The binder covered a patch of adenosine deaminase from Cyclophyllidea made up of a strand, the face of a neighbouring helix and several loops. All structures and binding effects here were computational predictions, with no experimental measurements behind them.

Target sequence: MKFNEGRRGVELHIHLDGAFRPSTVFKFAKLRGFPVPGANENEFENHLIVKQPNSLASFLKTFDYLLPPIAGSAEAIAQTTLDFLEDCVNKAGLCYVEPRFSPQLLQGTTLSADEVTKTVLDALERSSQKFDIQYRAILCTMRQNPEWSDEVLSLAKAYQPHGIVAVDVAGELLLDTVFG

Starting binder, a 63-residue minibinder: MVFVIRDELRGLYAIVEYDEETGDARIVIVPEDDLDEPREDVRTRAPNFLEALREGMRLLLGQ

The predicted pose of the binder on its target:
Amino acid sequence: MKFNEGRRGVELHIHLDGAFRPSTVFKFAKLRGFPVPGANENEFENHLIVKQPNSLASFLKTFDYLLPPIAGSAEAIAQTTLDFLEDCVNKAGLCYVEPRFSPQLLQGTTLSADEVTKTVLDALERSSQKFDIQYRAILCTMRQNPEWSDEVLSLAKAYQPHGIVAVDVAGELLLDTVFG
Amino acid sequence: MVFVIRDELRGLYAIVEYDEETGDARIVIVPEDDLDEPREDVRTRAPNFLEALREGMRLLLGQ
């Protein structure tokens, strides 16, 4: 019996680099020596819960706590990609998803944007087969980083045969003044 | 060849069509919720597909 039989859910626009599983982030933070709030996974996860509606607080947690433990590690990037598709199937009941990610946000100091893109696409392909879910990936450039656009377009062209279907311009110009 | 660039903030697409044999490009800027009402429909020439994509990005972000 195929895993996705009876699933009909479709999600077209999910930010992979904003949907990290807290337990995975905590694991890699400890392995890699990045500070996170909380002495254990439960305390860390509780810190991530926003008690008031506040998209600014949610955005800041991504950049302060969730990205650093993952960025620059091909192993961490591959694991978060697997986690993402697992959750799409098991928690959301999806049979198709269009994950979005910014290669430059995941580079850290050790990976090129090309290495990030390949790592994510390889992990998506392996994980999509494992969980029997279809995908088409979207590369993001960030509006506040206009210098990233040429590289993202070049990567999207190069990886189009391997599952990239579009480029998306993410970010808010007004939010740059809040985060800057 | 056809490629889509999306501006998430403004809800716009740039649909970039490029003919490698002629160097002709067509770039359509269109709201994602109203595909029949393009804001721009530009025909131009580009030396390759990547340059057509760069022009599409420039037009999109200039909205």

Each candidate was a mutated copy of the incumbent, the best binder so far, and was compared with it.

## Candidate 1: D41I

Binder Asp41, on the fourth strand, had no steady target contact. With D41I, the complex was predicted to form about as readily. Isoleucine found no partner either, which probably explained the indifference. The starting design remained the incumbent.

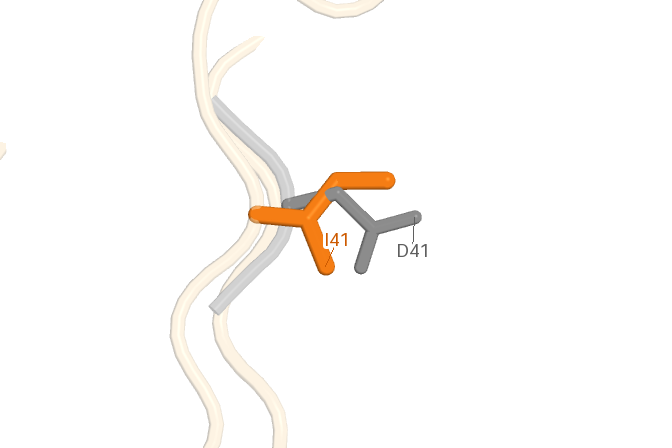
D41I, with no target residue near enough to draw; close-ups show old side chains in gray, new ones in orange and target residues in blue. Dashes in these pictures mark polar contacts in a single prediction; the discussion ignores those that don't recur across predictions.

## Candidate 2: F3M

Binder Phe3, on the first strand, lay against target Ala156, Gln160, Val165, Ala166 and Val167. For F3M, predicted affinity rose sharply. Methionine touched only Ala156, Gln160 and Ala166, so the gain may have come from a flexible chain fitting between helix and strand better than a rigid ring. This became the incumbent.

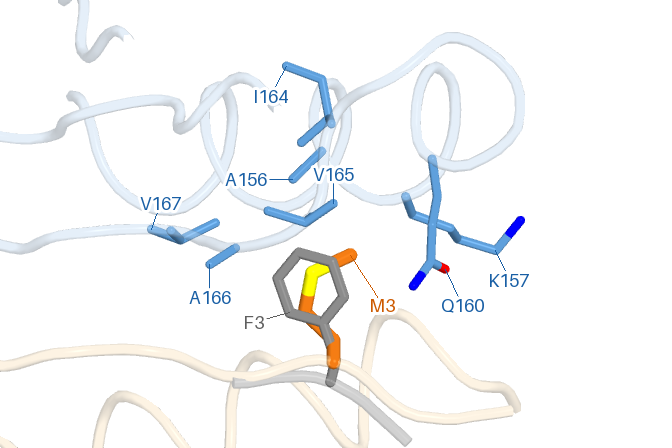
F3M among target residues including Ala156, Gln160 and Ala166.

## Candidate 3: R6Y+L9W

Binder Arg6 paired its backbone with target Val167 and Val169, salt-bridged Asp168, hydrogen-bonded to His13 and sat near the like-charged Arg100. Binder Leu9, in the following loop, rested on target Arg143. R6Y+L9W was expected to bind about as well as the incumbent. Tyrosine kept only the backbone bonds, and tryptophan lay against target Leu173. Losing the salt bridge may have been offset by relief of repulsion. Neither mutation was kept.

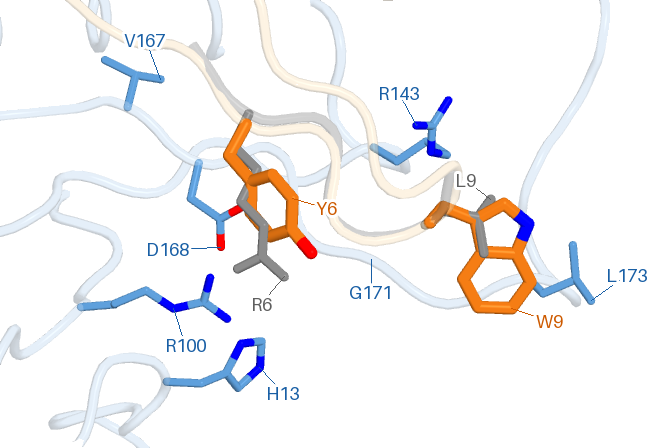
R6Y+L9W near target Arg100, Arg143, Asp168 and Leu173.

## Candidate 4: V4I

Binder Val4 formed a backbone hydrogen bond with target Val167. With V4I, the modelled complex formed as readily as before. Isoleucine kept that bond and added nothing, consistent with a position working through its main chain. The incumbent stood.

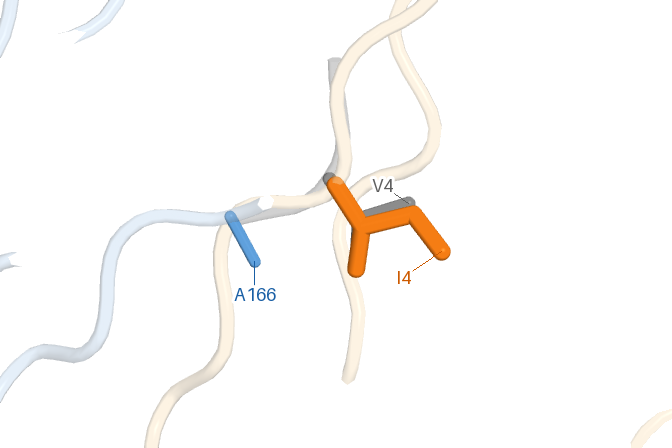
V4I beside target Ala166.

## Candidate 5: D7G

Binder Asp7, at the end of the first strand, salt-bridged target Arg143. For D7G, predicted affinity fell steeply, and the binder could not be placed reliably. Glycine removed the charge pair and probably loosened the strand too. It was discarded.

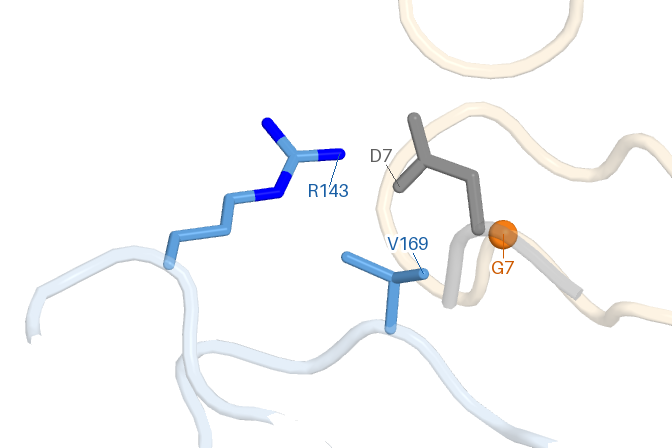
D7G with target Arg143 and Val169.

## Candidate 6: R6L+D7G

Binder Arg6 and Asp7 held salt bridges to target Asp168 and Arg143, respectively. R6L+D7G was expected to bind far less avidly than the incumbent and was dropped. No dependable binding mode emerged. Since D7G alone had done the same, leucine's effect could not be read.

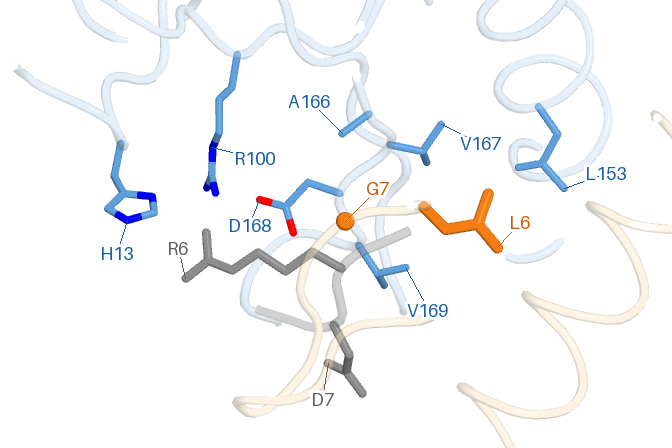
R6L+D7G, laid onto the earlier design's pose, near target Arg100, Val167, Asp168 and Val169.

## Candidate 7: M3E+E8W

Binder Met3 nestled against target Ala156, Gln160 and Ala166. Binder Glu8, in the loop, salt-bridged target Arg100, bonded to the Val169 backbone and lay near the like-charged Asp168. With M3E+E8W, the complex was predicted to form far less readily, and its geometry was uncertain. Putting charge into a largely nonpolar site, or trading a salt bridge for a bulky ring, could each have been responsible. Both were discarded.

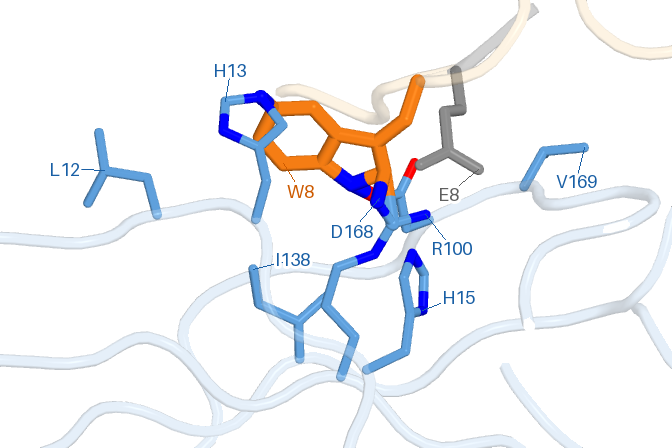
E8W near target His13, Arg100 and Asp168.

## Candidate 8: L35P+F49Y

Binder Leu35, in a loop, had no steady target contact, while Phe49, on the helix, leaned on target Lys157. For L35P+F49Y, predicted affinity rose. Tyrosine kept the Lys157 contact and added a hydrogen bond to target Gln160; proline stayed off the interface. The new bond was a plausible cause, though proline might have stiffened its loop. The pair entered the incumbent.

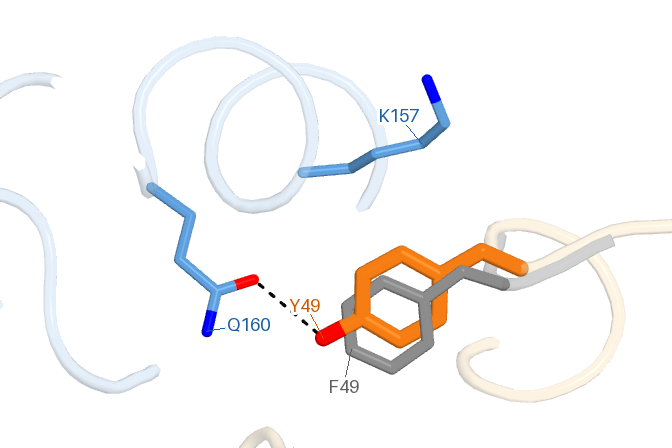
F49Y with target Lys157 and Gln160.

## Candidate 9: L9E+Y49L

Binder Leu9 touched target Arg143, and Tyr49 engaged Lys157 and Gln160. L9E+Y49L was expected to bind far less avidly, with no trustworthy placement. Leucine could not supply tyrosine's hydrogen bond, and glutamate added charge to an already acidic binder segment, but their effects were not separated. The incumbent stood.

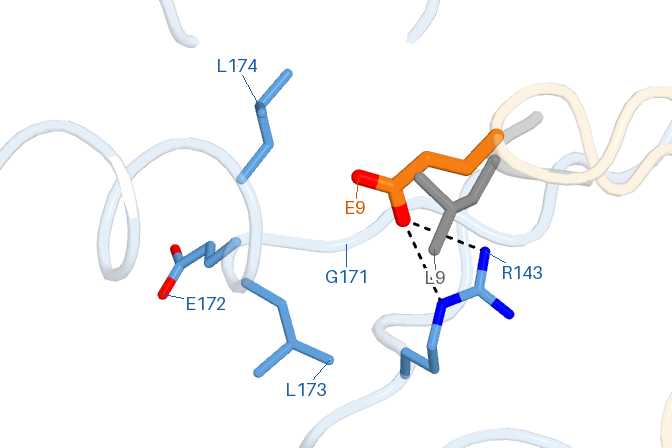
L9E near target Arg143, Glu172 and Leu173.

## Candidate 10: L9Y

Binder Leu9 still rested on target Arg143. With L9Y, the complex was predicted to form about as readily. Like tryptophan earlier, tyrosine reached target Leu173 instead, and binder Arg6 lost its salt bridge to Asp168. The ring seemed merely to exchange one contact for another and was not kept.

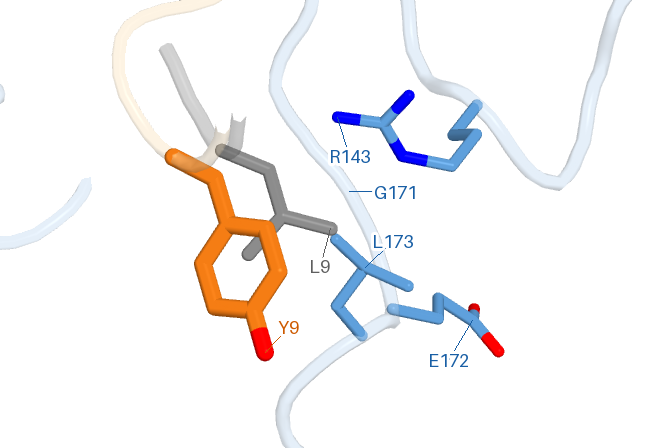
L9Y with target Arg143 and Leu173.

## Candidate 11: R6N+Y49E

Binder Arg6 paired with target Asp168 near Arg100, while Tyr49 touched Lys157 and bonded to Gln160. For R6N+Y49E, predicted affinity stayed level. Asparagine retained the strand pairing and added a hydrogen bond to the target Val167 backbone. Glutamate gave up Gln160 but salt-bridged Lys157. Gains and losses may have cancelled, and the incumbent remained.

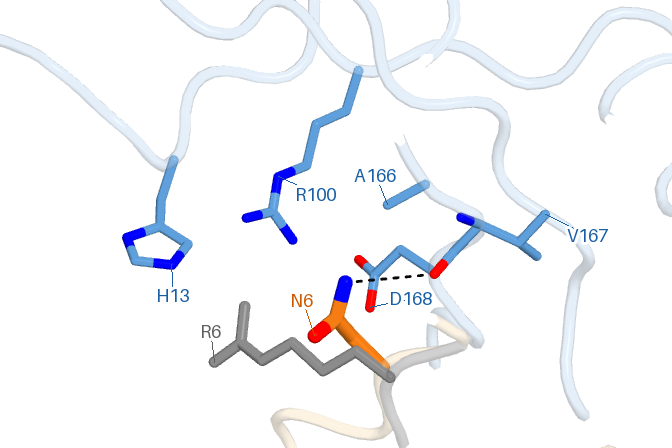
R6N near target Arg100, Val167 and Asp168.

## Candidate 12: V4I+R6S

Binder Val4 and Arg6 both paired with the target strand, with arginine also bridging to Asp168 close to Arg100. V4I+R6S was expected to bind more avidly than the incumbent and replaced it. The pairing survived, serine hydrogen-bonded to target Asp168 and the Val167 backbone, and binder Asp7 gained contact with Val169. V4I had been neutral earlier, which pointed to serine, though it was never tried alone. A small hydroxyl plausibly served Asp168 without repelling Arg100.

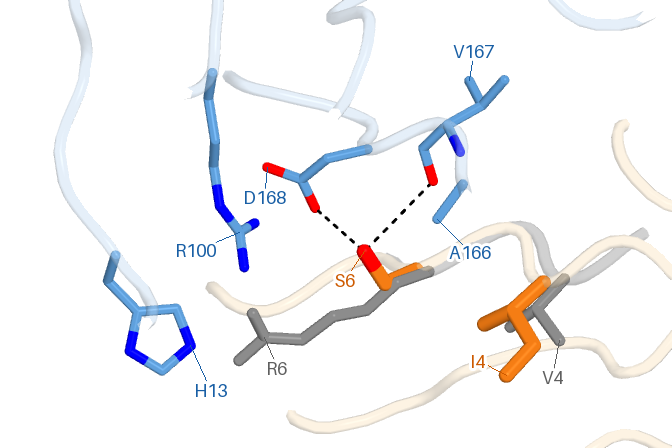
V4I+R6S near target Arg100, Val167 and Asp168.

## Candidate 13: D7G+M57R

Binder Asp7 engaged target Arg143 and Val169, while Met57, on the helix, covered Leu153 and Val169. With D7G+M57R, the complex was predicted to form far less readily and had no reliable arrangement. Arginine seemed ill suited to this greasy patch, but D7G could have explained the whole loss. Neither was kept.

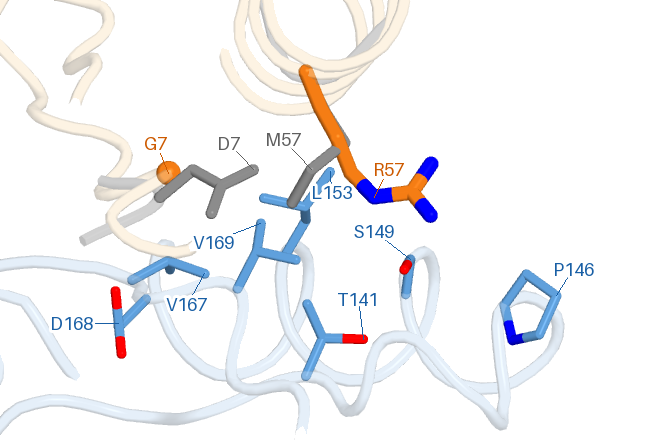
D7G+M57R, laid onto the earlier design's pose, near target Leu153 and Val169.

## Candidate 14: V2R+E37R

Binder Val2 hydrogen-bonded through its backbone to target Gln160; Glu37, in a loop, had no steady partner. For V2R+E37R, computed affinity held level. The backbone bond persisted and neither arginine side chain engaged the target, probably explaining the result. The incumbent was unchanged.

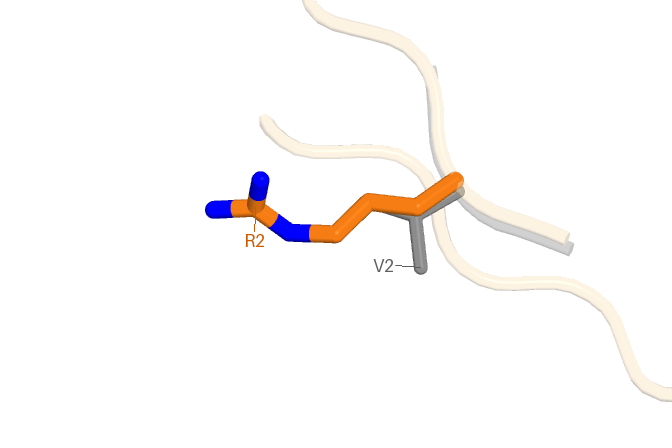
V2R, with no target residue near enough to draw.

## Candidate 15: Y49W

Binder Tyr49 lay along target Lys157 and hydrogen-bonded to Gln160. Y49W was expected to bind less avidly and was dropped. Tryptophan retained both interactions, so local contacts did not explain the decline. Binder Arg54 no longer packed against target Asp150, hinting that the larger ring shifted the helix.

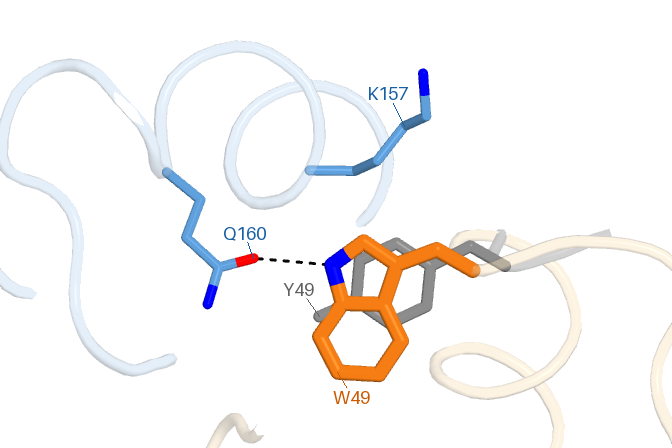
Y49W with target Lys157 and Gln160.

## Candidate 16: M57L

Binder Met57 spanned target Leu153 and Val169. With M57L, the modelled complex formed about as readily. The shorter leucine touched only Leu153, suggesting that reaching Val169 from here was dispensable. Methionine stayed.

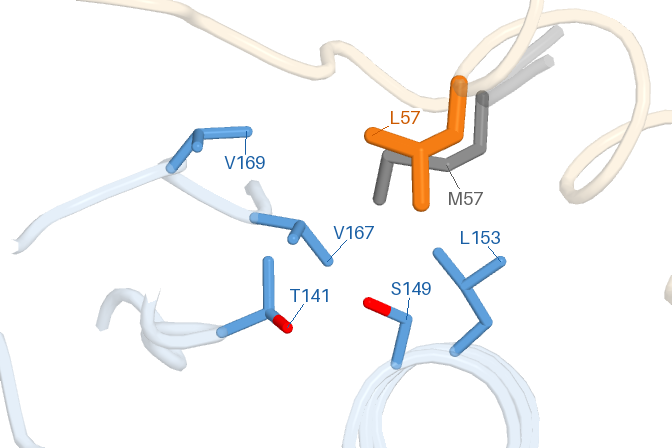
M57L near target Leu153 and Val169.

## Candidate 17: D7E

Binder Asp7 salt-bridged target Arg143 and touched Val169. For D7E, predicted affinity fell. Glutamate preserved both contacts, leaving the loss unexplained, although its longer chain may have paid more to hold the same salt bridge. Aspartate stayed.

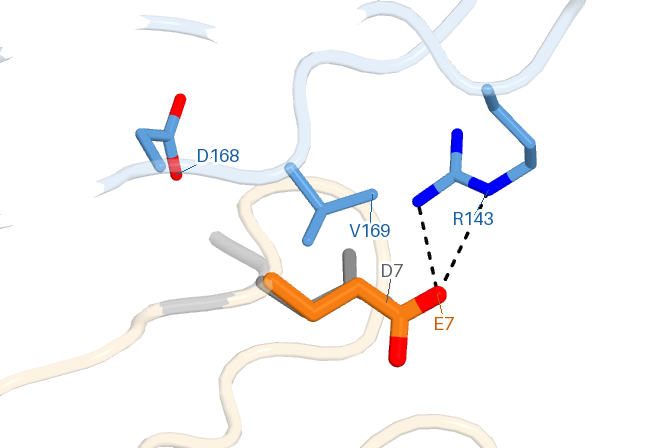
D7E with target Arg143, Asp168 and Val169.

## What the predictions favored

The best design was candidate 12, which carried F3M+V4I+R6S+L35P+F49Y and was predicted to bind far better than the start, with a confidently modelled interface.

Final binder: MVMIISDELRGLYAIVEYDEETGDARIVIVPEDDPDEPREDVRTRAPNYLEALREGMRLLLGQ

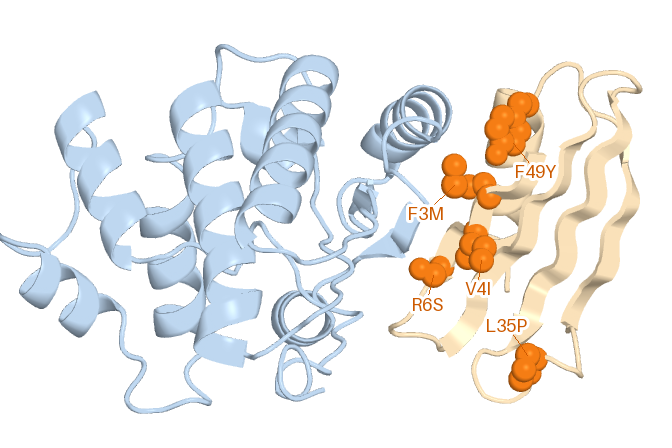
The final complex, with the target pale blue, the binder pale orange and side chains that differ from the start as orange spheres.

The predictions favored a binder strand pairing with target Val167 and Val169 through positions 4 and 6. Along it, they preferred flexible methionine at 3, aspartate at 7 facing target Arg143, and probably a small polar residue such as serine at 6. Binder Glu8 supplied a salt bridge to target Arg100, though it was never tested alone.

On the binder helix, tyrosine at 49 appeared to suit target Lys157 and Gln160, and either methionine or leucine served at 57. Binder Leu50, Leu53 and Leu61 covered the nonpolar patch around target Leu153 and Val169, and Arg54 paired with Asp150, but none was varied.

The clearest things to avoid were glycine or glutamate at 7, phenylalanine at 3 and tryptophan at 49. M3E+E8W and L9E+Y49L were strongly disfavored as pairs, while aromatic rings at 9 and the mutations at 2, 37 and 41 offered no predicted gain.